Q: The target is Tail protein, a sequence from metagenomes that may be one domain of a larger protein. The binder is a nanobody, numbered sequentially along the chain.

Target sequence: MANRMLRWYIEGQIGRPKTEVAGTHTLDVDYIPVRVAMTARIASKGDDSTIVDITADNVSIFSDRPALDSQNVKVWTTIPGNVIRKDSVMRLDIVQVANLTYCRDLTIELELSEA

Starting nanobody: QVQLQESGGGLVQAGGSLTLSCAVSGLTVSYYSMGWFRQAPGKEREFVAAIGSGIGNTYYTDSVKGRFTISRDNAKNTVFLQMNSLKPEDTAVYYCAALRPGLGKYYDDPSKYKYWGQGTQVTVSS

Predicted structure:
């Protein structure tokens, strides 16, 4: 059986912090997170990173939040493997943006396996 | 502008305790993995402790496990290192640092840290 993938996509400039971007996903069973991929079509410029968070019922799933800086357009982050319970609401937040130009067209992909 | 400012260092007898503080401005500490490193004269800077962003897992070098505790106070934007049962080999300049975002598995690699404090001296007498 294939792992489940949750996707969020934000078109355009990632120009300001914002909670609950691109809608939410509700889990149909218990899952264990595997990894997240964070991809932008165009990199930002400057010293600051674009940092996101994914929460399950308002609790971050990360021990280190994924980020993109001016030197990359794709990163993935492994996740601690804590069980995320059925009916949890999965939300994407943008917690920090870059400081000169913004990255654009951001895709977040969370890979889950059934617990 | 990001600034990390350590304080709390000093002279202490072996077996004693100190609490180091790292006051941070220009970034939100809960968004960054934060670390403490130390450097004794003539030696390389070495990892002491780290606390992850988000859920806040903690990590320690073996020689300080059970004696040192890293923590943070998000409301004060401050990171702490509680050092108990101090030994003369703990004598060093202690540095607070912020890890480049997204590099949490490299918490013990000083080359992956973007922002550094100026350091605070800890001296443990026998």
């Amino acid at each position: 059986m294939a792992n489940r993938m949750l996707r969020w996509y934000i078109e355009g400039q990632i120009g300001r912090p914002k909670t609950e971007v691109a809608g939410t996903h509700t889990l149909d069973v218990d899952y264990i997170p595997v990894r997240v991929a964070m991809t932008a079509r165009i990199a930002s410029k400057g010293d600051d990173s674009t940092i996101v968070d994914i929460t399950a019922d308002n609790v971050s799933i990360f021990s280190d939040r994924p980020a993109l800086d001016s030197q990359n357009v794709k990163v993935w982050t492994t996740i601690p493997g804590n069980v995320i319970r059925k009916d949890s609401v999965m939300r994407l937040d943008i917690v920090q943006v870059a400081n000169l130009t913004y990255c654009r067209d951001l895709t977040i992909e969370l890979e889950l396996s059934e617990a | 502008q990001v600034q990390l400012q350590e304080s709390g260092g000093g002279l202490v007898q072996a077996g004693g305790s100190l609490t180091l503080s790292c006051a941070v401005s220009g970034l939100t500490v809960s968004y960054y993995s934060m670390g403490w490193f130390r450097q004794a004269p003539g030696k390389e800077r070495e990892f002491v402790a780290a606390i992850g962003s988000g859920i806040g897992n903690t990590y320690y070098t073996d020689s300080v496990k059970g004696r040192f505790t890293i923590s943070r106070d998000n409301a004060k934007n401050t990171v702490f290192l509680q050092m108990n049962s101090l030994k003369p080999e703990d004598t060093a300049v202690y540095y607070c640092a912020a890890l480049r975002p997204g590099l949490g598995k490299y918490y013990d690699d000083p080359s992956k840290y973007k922002y550094w404090g100026q350091g605070t001296q800890v001296t443990v007498s026998s």

Poses and effects alike are computed, not measured: each effect comes from comparing how a structure prediction model rates the interfaces before and after a change. The first mutant is G52Y + G102S, made on the starting design, which serves as the parent. G52, in CDR2, makes only a slight contact with the target's S63. G102, in CDR3, uses its backbone to hydrogen-bond with the target's D64 and R65. What happens when both glycines gain side chains?

A: The pair is predicted to impair binding, by a plain margin, so the parent stays as it is. The model doesn't settle on a placement for this mutant, which means no new contacts can be read for Y52 or S102. One inference is that side chains crowd places where glycine had left room. The two substitutions came together, so neither can be blamed alone.

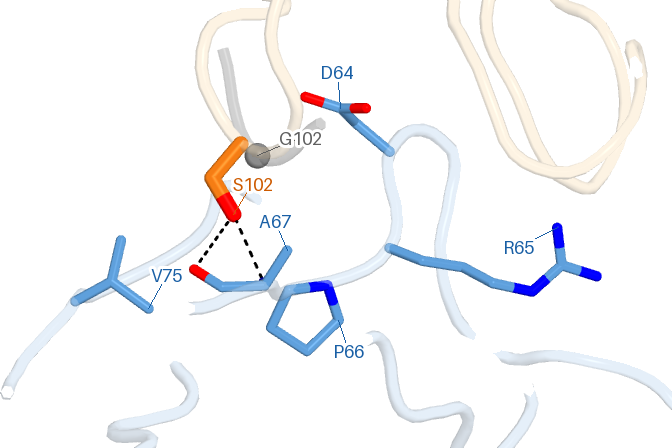
Close-up of G102S, with the old side chain in gray, the new one in orange and the target's D64, R65, P66, A67 and V75 in blue. Here and below, any dashes link polar atoms that lie close in one sampled model; the text follows the consensus of the predictions, so the two can differ.

Q: Next is Y31F + I55R, on the same parent. Y31, in CDR1, lies against the target's V95. I55, in CDR2, shares a backbone-to-backbone hydrogen bond with F62 and rests its side chain on S63 and P80. One substitution removes a hydroxyl; the other trades a greasy side chain for a long, charged one. How does the mutant fare?

A: Binding is predicted to improve, and by a large margin. Both substitutions are carried forward, so the parent now has F31 and R55. F31 still lies against V95. R55 keeps the backbone bond with F62, while its side chain now rests against S60 and N82. A likely reason is that arginine suits these two polar residues better than isoleucine would, though the gain can't be divided between the two substitutions.

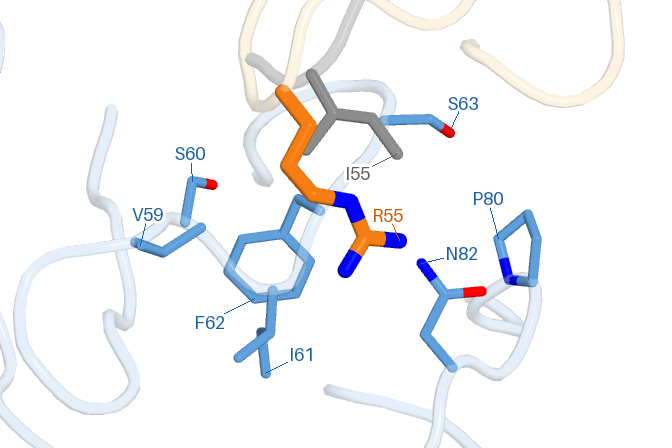
Close-up of I55R, with the target's V59, S60, I61, F62, S63, P80 and N82.

Q: What if the new arginine becomes tryptophan, R55W? In the parent, R55 reaches S60 and N82 with its side chain and bonds to F62 through its backbone.

A: This one is predicted to impair binding severely, and R55 stays. No dependable placement emerges, so where W55 would sit is unknown. Tryptophan is large, but it lacks arginine's charge. The inference is that bulk alone doesn't replace a charged, flexible side chain beside polar S60 and N82.

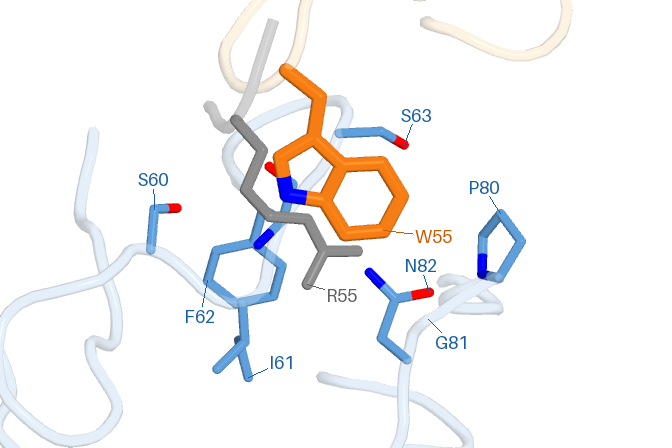
Close-up of R55W, with the target's S60, I61, F62, S63, P80, G81 and N82.

Q: Now to the far end of CDR3, with K114W. The side chain of K114 hydrogen-bonds to the backbone of the target's D47. Can an aromatic ring take over there?

A: Not according to the predictions, which show binding strongly impaired. The parent keeps K114. The modelled complex is too uncertain to show any contact for W114. Lysine carries a positive charge and D47 is acidic, so losing that charge may be part of the cost, along with the lysine's hydrogen bond.

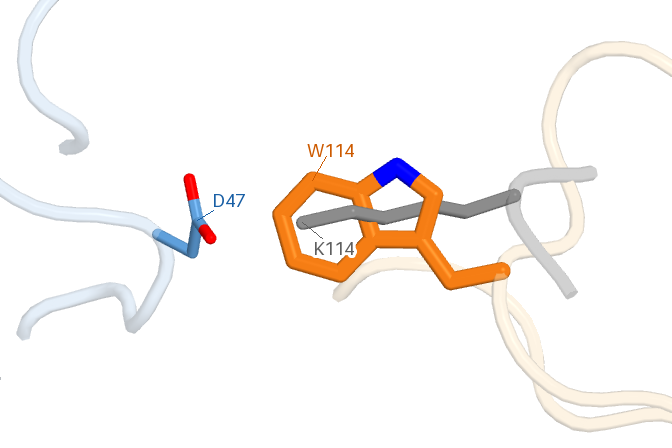
Close-up of K114W, with the target's D47.

Q: G102M returns to the CDR3 glycine, this time as a single substitution. G102 has no side chain, and its backbone hydrogen-bonds to D64. Does a long, flexible, hydrophobic side chain help?

A: A large loss is predicted: G102M impairs binding in the model, and the glycine remains in the parent. The mutant gives no trustworthy pose, so the fate of the backbone bond to D64 can't be read directly. The likely problem is size, since methionine puts a long side chain where the parent has none.

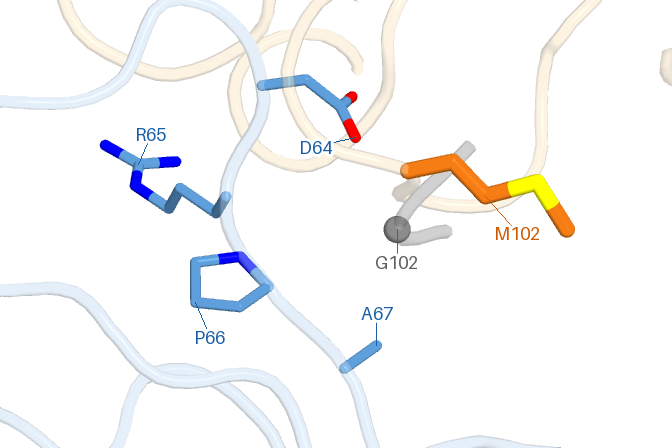
Close-up of G102M, laid onto the earlier design's pose, with the target's D64, R65, P66 and A67.

Q: S33T is a much smaller change. S33, in CDR1, uses its side chain to hydrogen-bond with D64. Threonine keeps the hydroxyl and adds one methyl group. Is that tolerated?

A: It is predicted to impair binding by a large margin, despite the similar chemistry. S33 therefore stays. The model finds no stable arrangement from which to read T33's contacts. Because the hydroxyl is still present, the added methyl is the more likely source of trouble, which suggests a close fit around this serine.

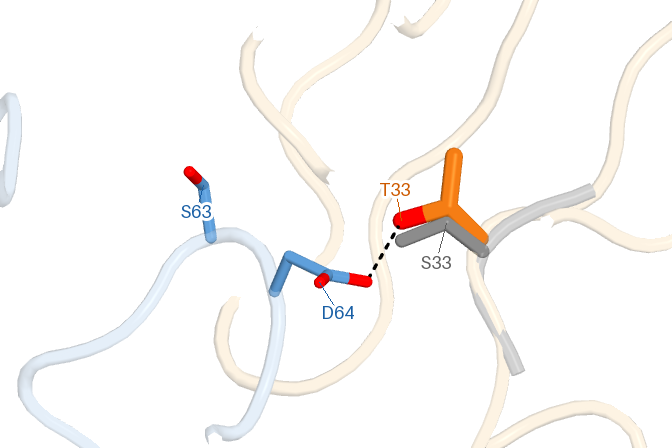
Close-up of S33T, with the target's S63 and D64.

Q: Back in CDR2, G52Q changes one of the first mutant's two positions by itself. G52 makes only a slight contact with S63. Glutamine is polar and longer, so could it find a partner nearby?

A: No partner can be seen, because the predicted complex has no clear binding pose. Binding is predicted to be heavily impaired, and G52 is kept. Glutamine could in principle form hydrogen bonds, so polarity is unlikely to be what is wrong with it. Its added size is the simpler explanation.

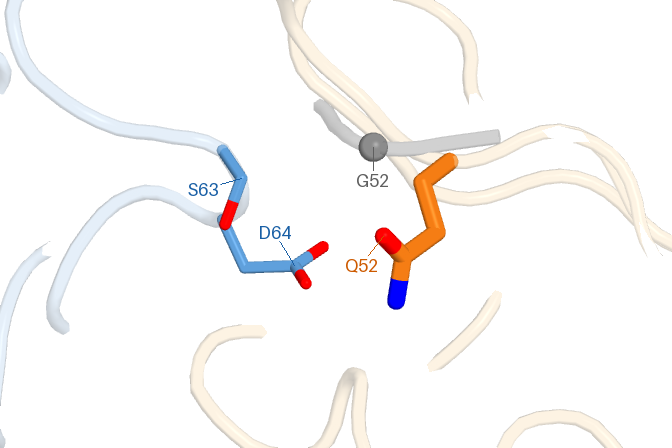
Close-up of G52Q, with the target's S63 and D64.

Q: Then G52A tests the same spot with the smallest possible side chain, a single methyl group. The starting point is unchanged: G52, with its slight contact to S63. Is a methyl small enough?

A: Even this substitution is predicted to impair binding greatly, so the parent again keeps its glycine. Once more the placement is left unresolved, with no contacts to report for A52. The result fits the idea that there is very little spare room here. Glycine's unusual backbone freedom could matter as well, and the prediction doesn't separate the two.

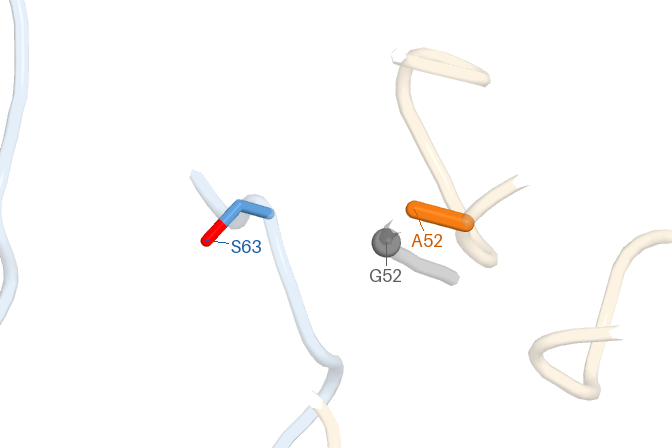
Close-up of G52A, with the target's S63.

Q: R55S takes the CDR2 arginine in the opposite direction from tryptophan. R55 rests against S60 and N82 and keeps its backbone bond with F62. Serine is polar but short and uncharged. Does polarity suffice?

A: It doesn't appear to. The mutant is predicted to impair binding by a wide margin, and R55 stays in the parent. The model can't place the binder reliably, so S55 has no contacts to describe. Serine lacks both arginine's reach and its charge. Taken with R55W, this suggests that neither bulk without charge nor polarity without length is enough at this position.

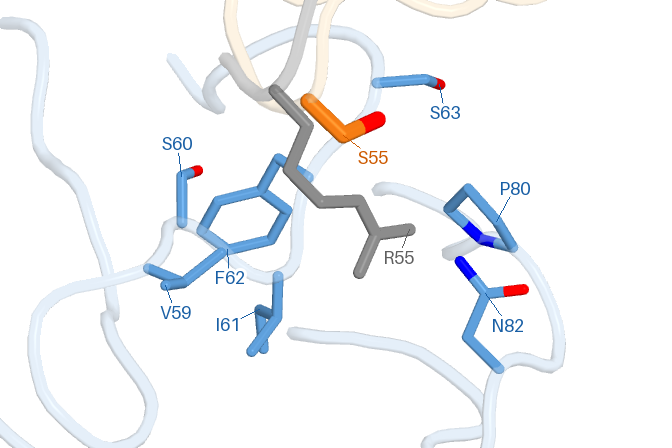
Close-up of R55S, with the target's V59, S60, I61, F62, S63, P80 and N82.

Q: G102E puts an acidic side chain on the CDR3 glycine, whose backbone hydrogen-bonds to D64. The target's R65 is also close. Would a negative charge be welcome?

A: Predicted binding is strongly impaired, and G102 is retained. There is no settled pose to show whether E102 meets R65 at all. The glutamate adds bulk, as methionine did, and also brings a negative charge close to acidic D64. Crowding is the reason that fits both substitutions; repulsion may add to it here.

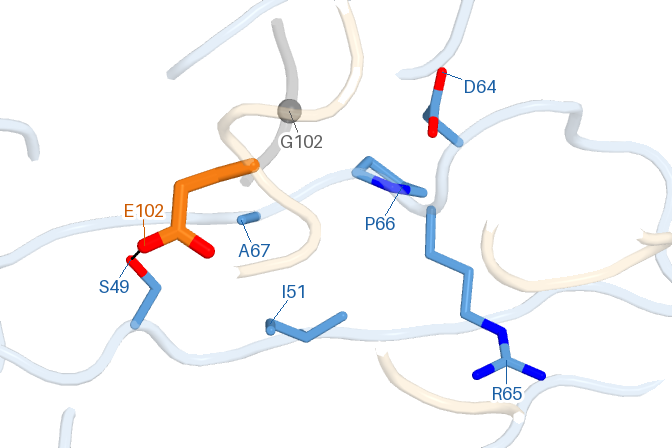
Close-up of G102E, with the target's S49, I51, D64, R65, P66 and A67.

Q: K105G, also in CDR3, removes a side chain instead of adding one. K105 makes only a slight contact with the target's T78, and its positive charge goes with it. What follows?

A: Binding is predicted to improve, by a plain but not dramatic margin, and G105 joins the parent. G105 itself has only a slight contact, now with D64. The larger changes are elsewhere in CDR3: P101 also lies against A67, and the side chain of Y107 gains a hydrogen bond to S63. Losing the long lysine may let the loop settle more closely, though that is an inference.

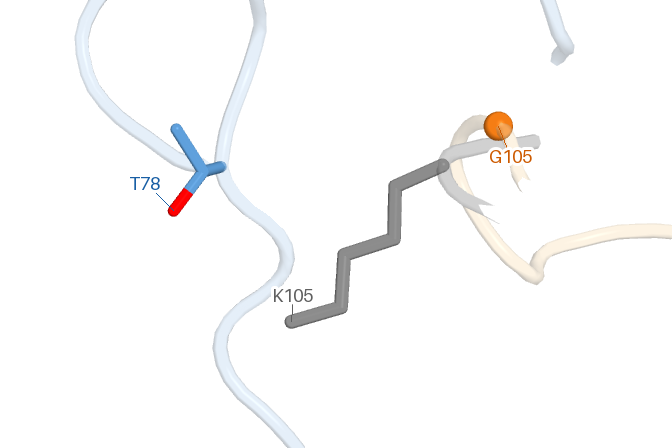
Close-up of K105G, with the target's T78.

Q: With G105 in place, the next mutant is N57D. N57, in CDR2, has a slight contact with S63. Aspartate is nearly the same size as asparagine but negatively charged. Does the charge matter?

A: The mutant is predicted to improve binding, again plainly, and D57 is carried forward. D57 touches S63 as lightly as N57 did. What is new is a hydrogen bond from the side chain of nearby Y59 to S63. The contacts at position 57 don't explain the gain by themselves; a small, indirect effect on Y59 is possible.

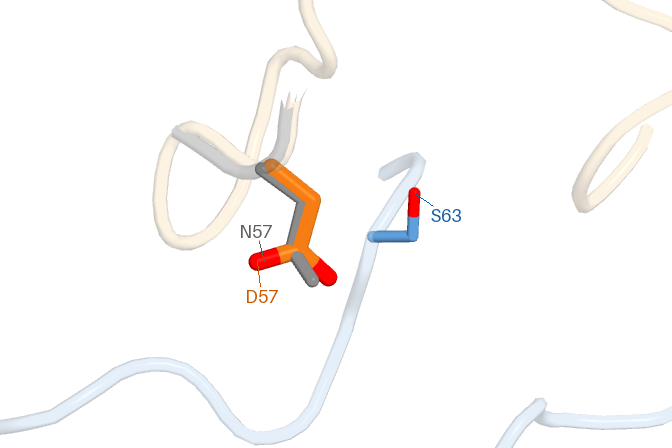
Close-up of N57D, with the target's S63.

Q: Y107M examines the tyrosine whose side chain hydrogen-bonds to S63 and to the backbone of D64. Methionine could fill some of the same space. Is that a fair exchange?

A: Not in the model: the substitution is predicted to impair binding, by a plain margin, and Y107 stays. This time the contacts can be read. M107 rests against S63 and D64, but both of the tyrosine's hydrogen bonds are gone. So is the bond between Y32, in CDR1, and the target's Q96. Methionine has no hydroxyl, so surface contact probably doesn't make up for the lost polar one.

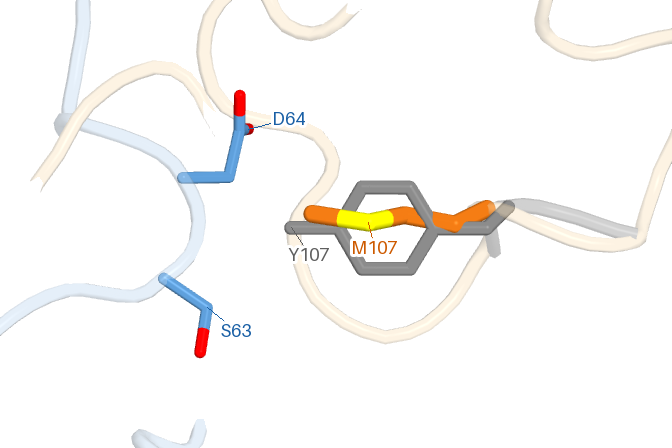
Close-up of Y107M, with the target's S63 and D64.

Q: F31W enlarges the aromatic residue in CDR1. In the current parent, F31 lies against V95 and Q96. Tryptophan is also aromatic and offers more surface. Does the larger ring gain anything?

A: It gains no new partner, and the mutant is predicted to impair binding by a large margin. F31 remains. W31 still lies against V95 and Q96, but the hydrogen bond from Y107 to the backbone of D64 disappears. The extra size may disturb the fit, yet the listed contacts only partly account for so large a drop.

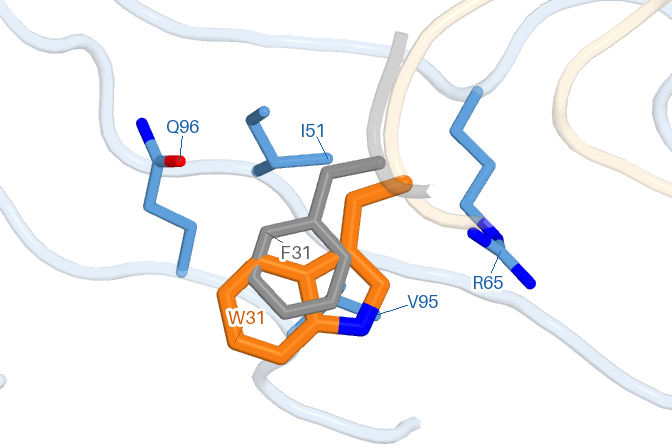
Close-up of F31W, with the target's I51, R65, V95 and Q96.

Q: The next mutant is another glycine pair, G54Y + G102S. G54, in CDR2, shares a backbone-to-backbone hydrogen bond with S63. G102 bonds through its backbone to D64 and R65. How do these two substitutions behave together?

A: Together they are predicted to impair binding by a large margin, and both glycines stay. The pose is lost to the model, so neither new residue can be located against the target. Added side chains may upset the close backbone pairing. As with the first mutant, the effect of G102S can't be separated from that of its companion.

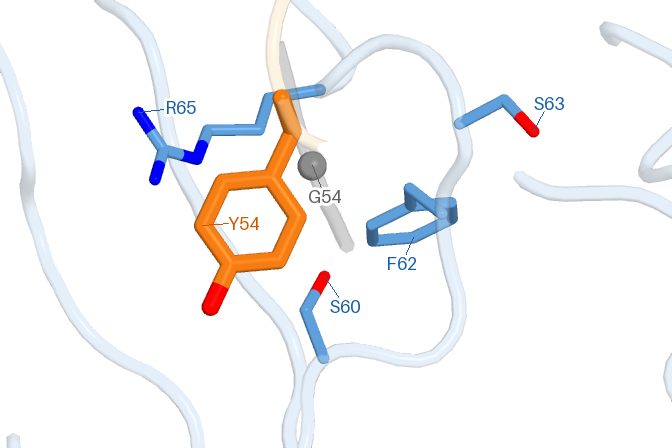
Close-up of G54Y, with the target's S60, F62, S63 and R65.

Q: G52N brings asparagine to the CDR2 glycine that lightly contacts S63. It is shorter than glutamine, and polar. Does that make a difference?

A: None that helps. G52N is predicted to impair binding severely, leaving G52 in the parent. The model offers no firm placement for N52. Alanine, asparagine and glutamine differ in polarity and length, but each adds a side chain, which makes lack of room the reason common to all three.

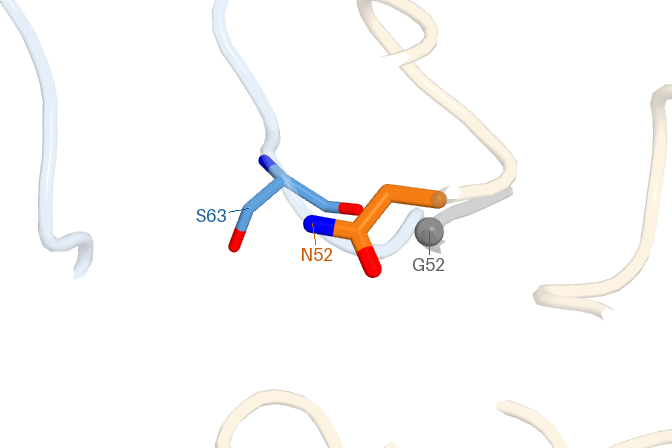
Close-up of G52N, with the target's S63.

Q: L99F lies at the start of CDR3. L99 has only a slight contact with D64. Phenylalanine is also hydrophobic, but larger and aromatic. Does it change the balance?

A: Hardly: predicted binding is about the same, so the substitution isn't carried forward. F99 does rest more fully against D64, and Y107 now lies against D64 too. In exchange, the side chain of S53, in CDR2, loses its hydrogen bond to D64. The gains and the loss may roughly cancel.

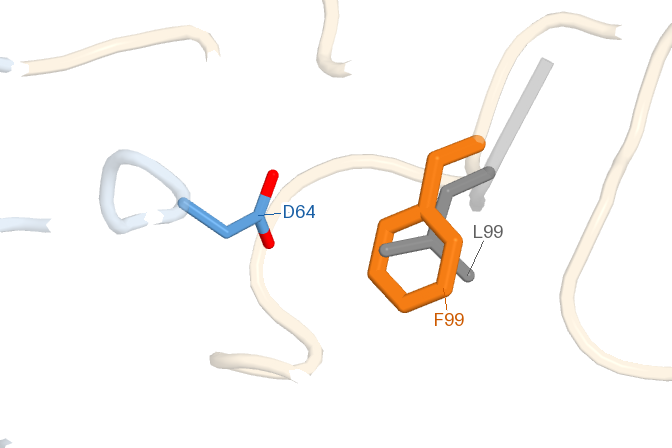
Close-up of L99F, with the target's D64.

Q: Which design stands at the end, and how does it compare with the starting one?

A: The best design is the parent used for L99F: the starting nanobody with Y31F, I55R, N57D and K105G. Its binding is predicted to be far better than the start's. In its modelled pose, R55 touches F62 and its side chain hydrogen-bonds to the backbone of I61, while its backbone bond with F62 remains.

Final nanobody: QVQLQESGGGLVQAGGSLTLSCAVSGLTVSFYSMGWFRQAPGKEREFVAAIGSGRGDTYYTDSVKGRFTISRDNAKNTVFLQMNSLKPEDTAVYYCAALRPGLGGYYDDPSKYKYWGQGTQVTVSS

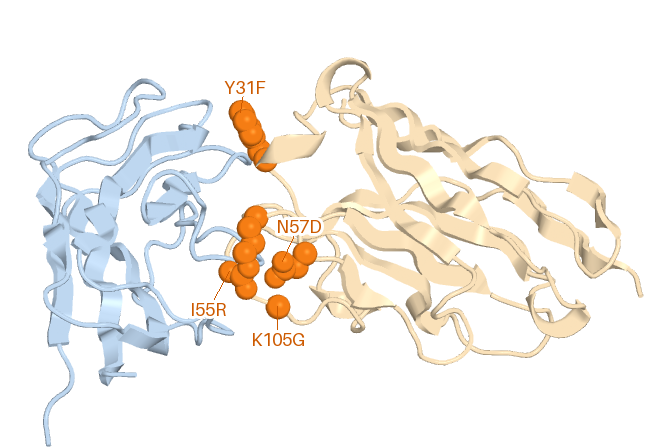
The whole final complex, with the target in pale blue, the binder in pale orange and the side chains that differ from the start as orange spheres.

Q: What, then, does this target want from a binder?

A: The predictions favor a close, largely polar fit around the target's S63, D64 and R65. Much of it comes from the binder's backbone: S30, S53, G54, G102, L103 and G104 all bond there. Keep glycine at 52, where every single substitution tried is predicted to be costly, and at 102, where methionine and glutamate are. The case for glycine at 54 is weaker, since it was changed only as part of a pair.

Side chains matter at fewer places. Position 33 favors serine, whose hydroxyl meets D64; even threonine is predicted to be too much. Position 107 favors tyrosine over methionine, for its hydrogen bonds to S63 and D64. Position 114 favors lysine over tryptophan, near D47. Position 55 favors a long, charged arginine over tryptophan or serine; its advantage over isoleucine was seen only alongside Y31F. Position 31 favors a flat aromatic of moderate size against V95 and Q96: phenylalanine is preferred to tryptophan, but its edge over tyrosine is unproven.

At the edges, glycine is favored over lysine at 105 and aspartate over asparagine at 57, for reasons the contacts only hint at. Position 99 accepts leucine or phenylalanine about equally. Above all, avoid filling the glycine positions at 52 and 102, and don't assume that a bigger side chain will add predicted affinity.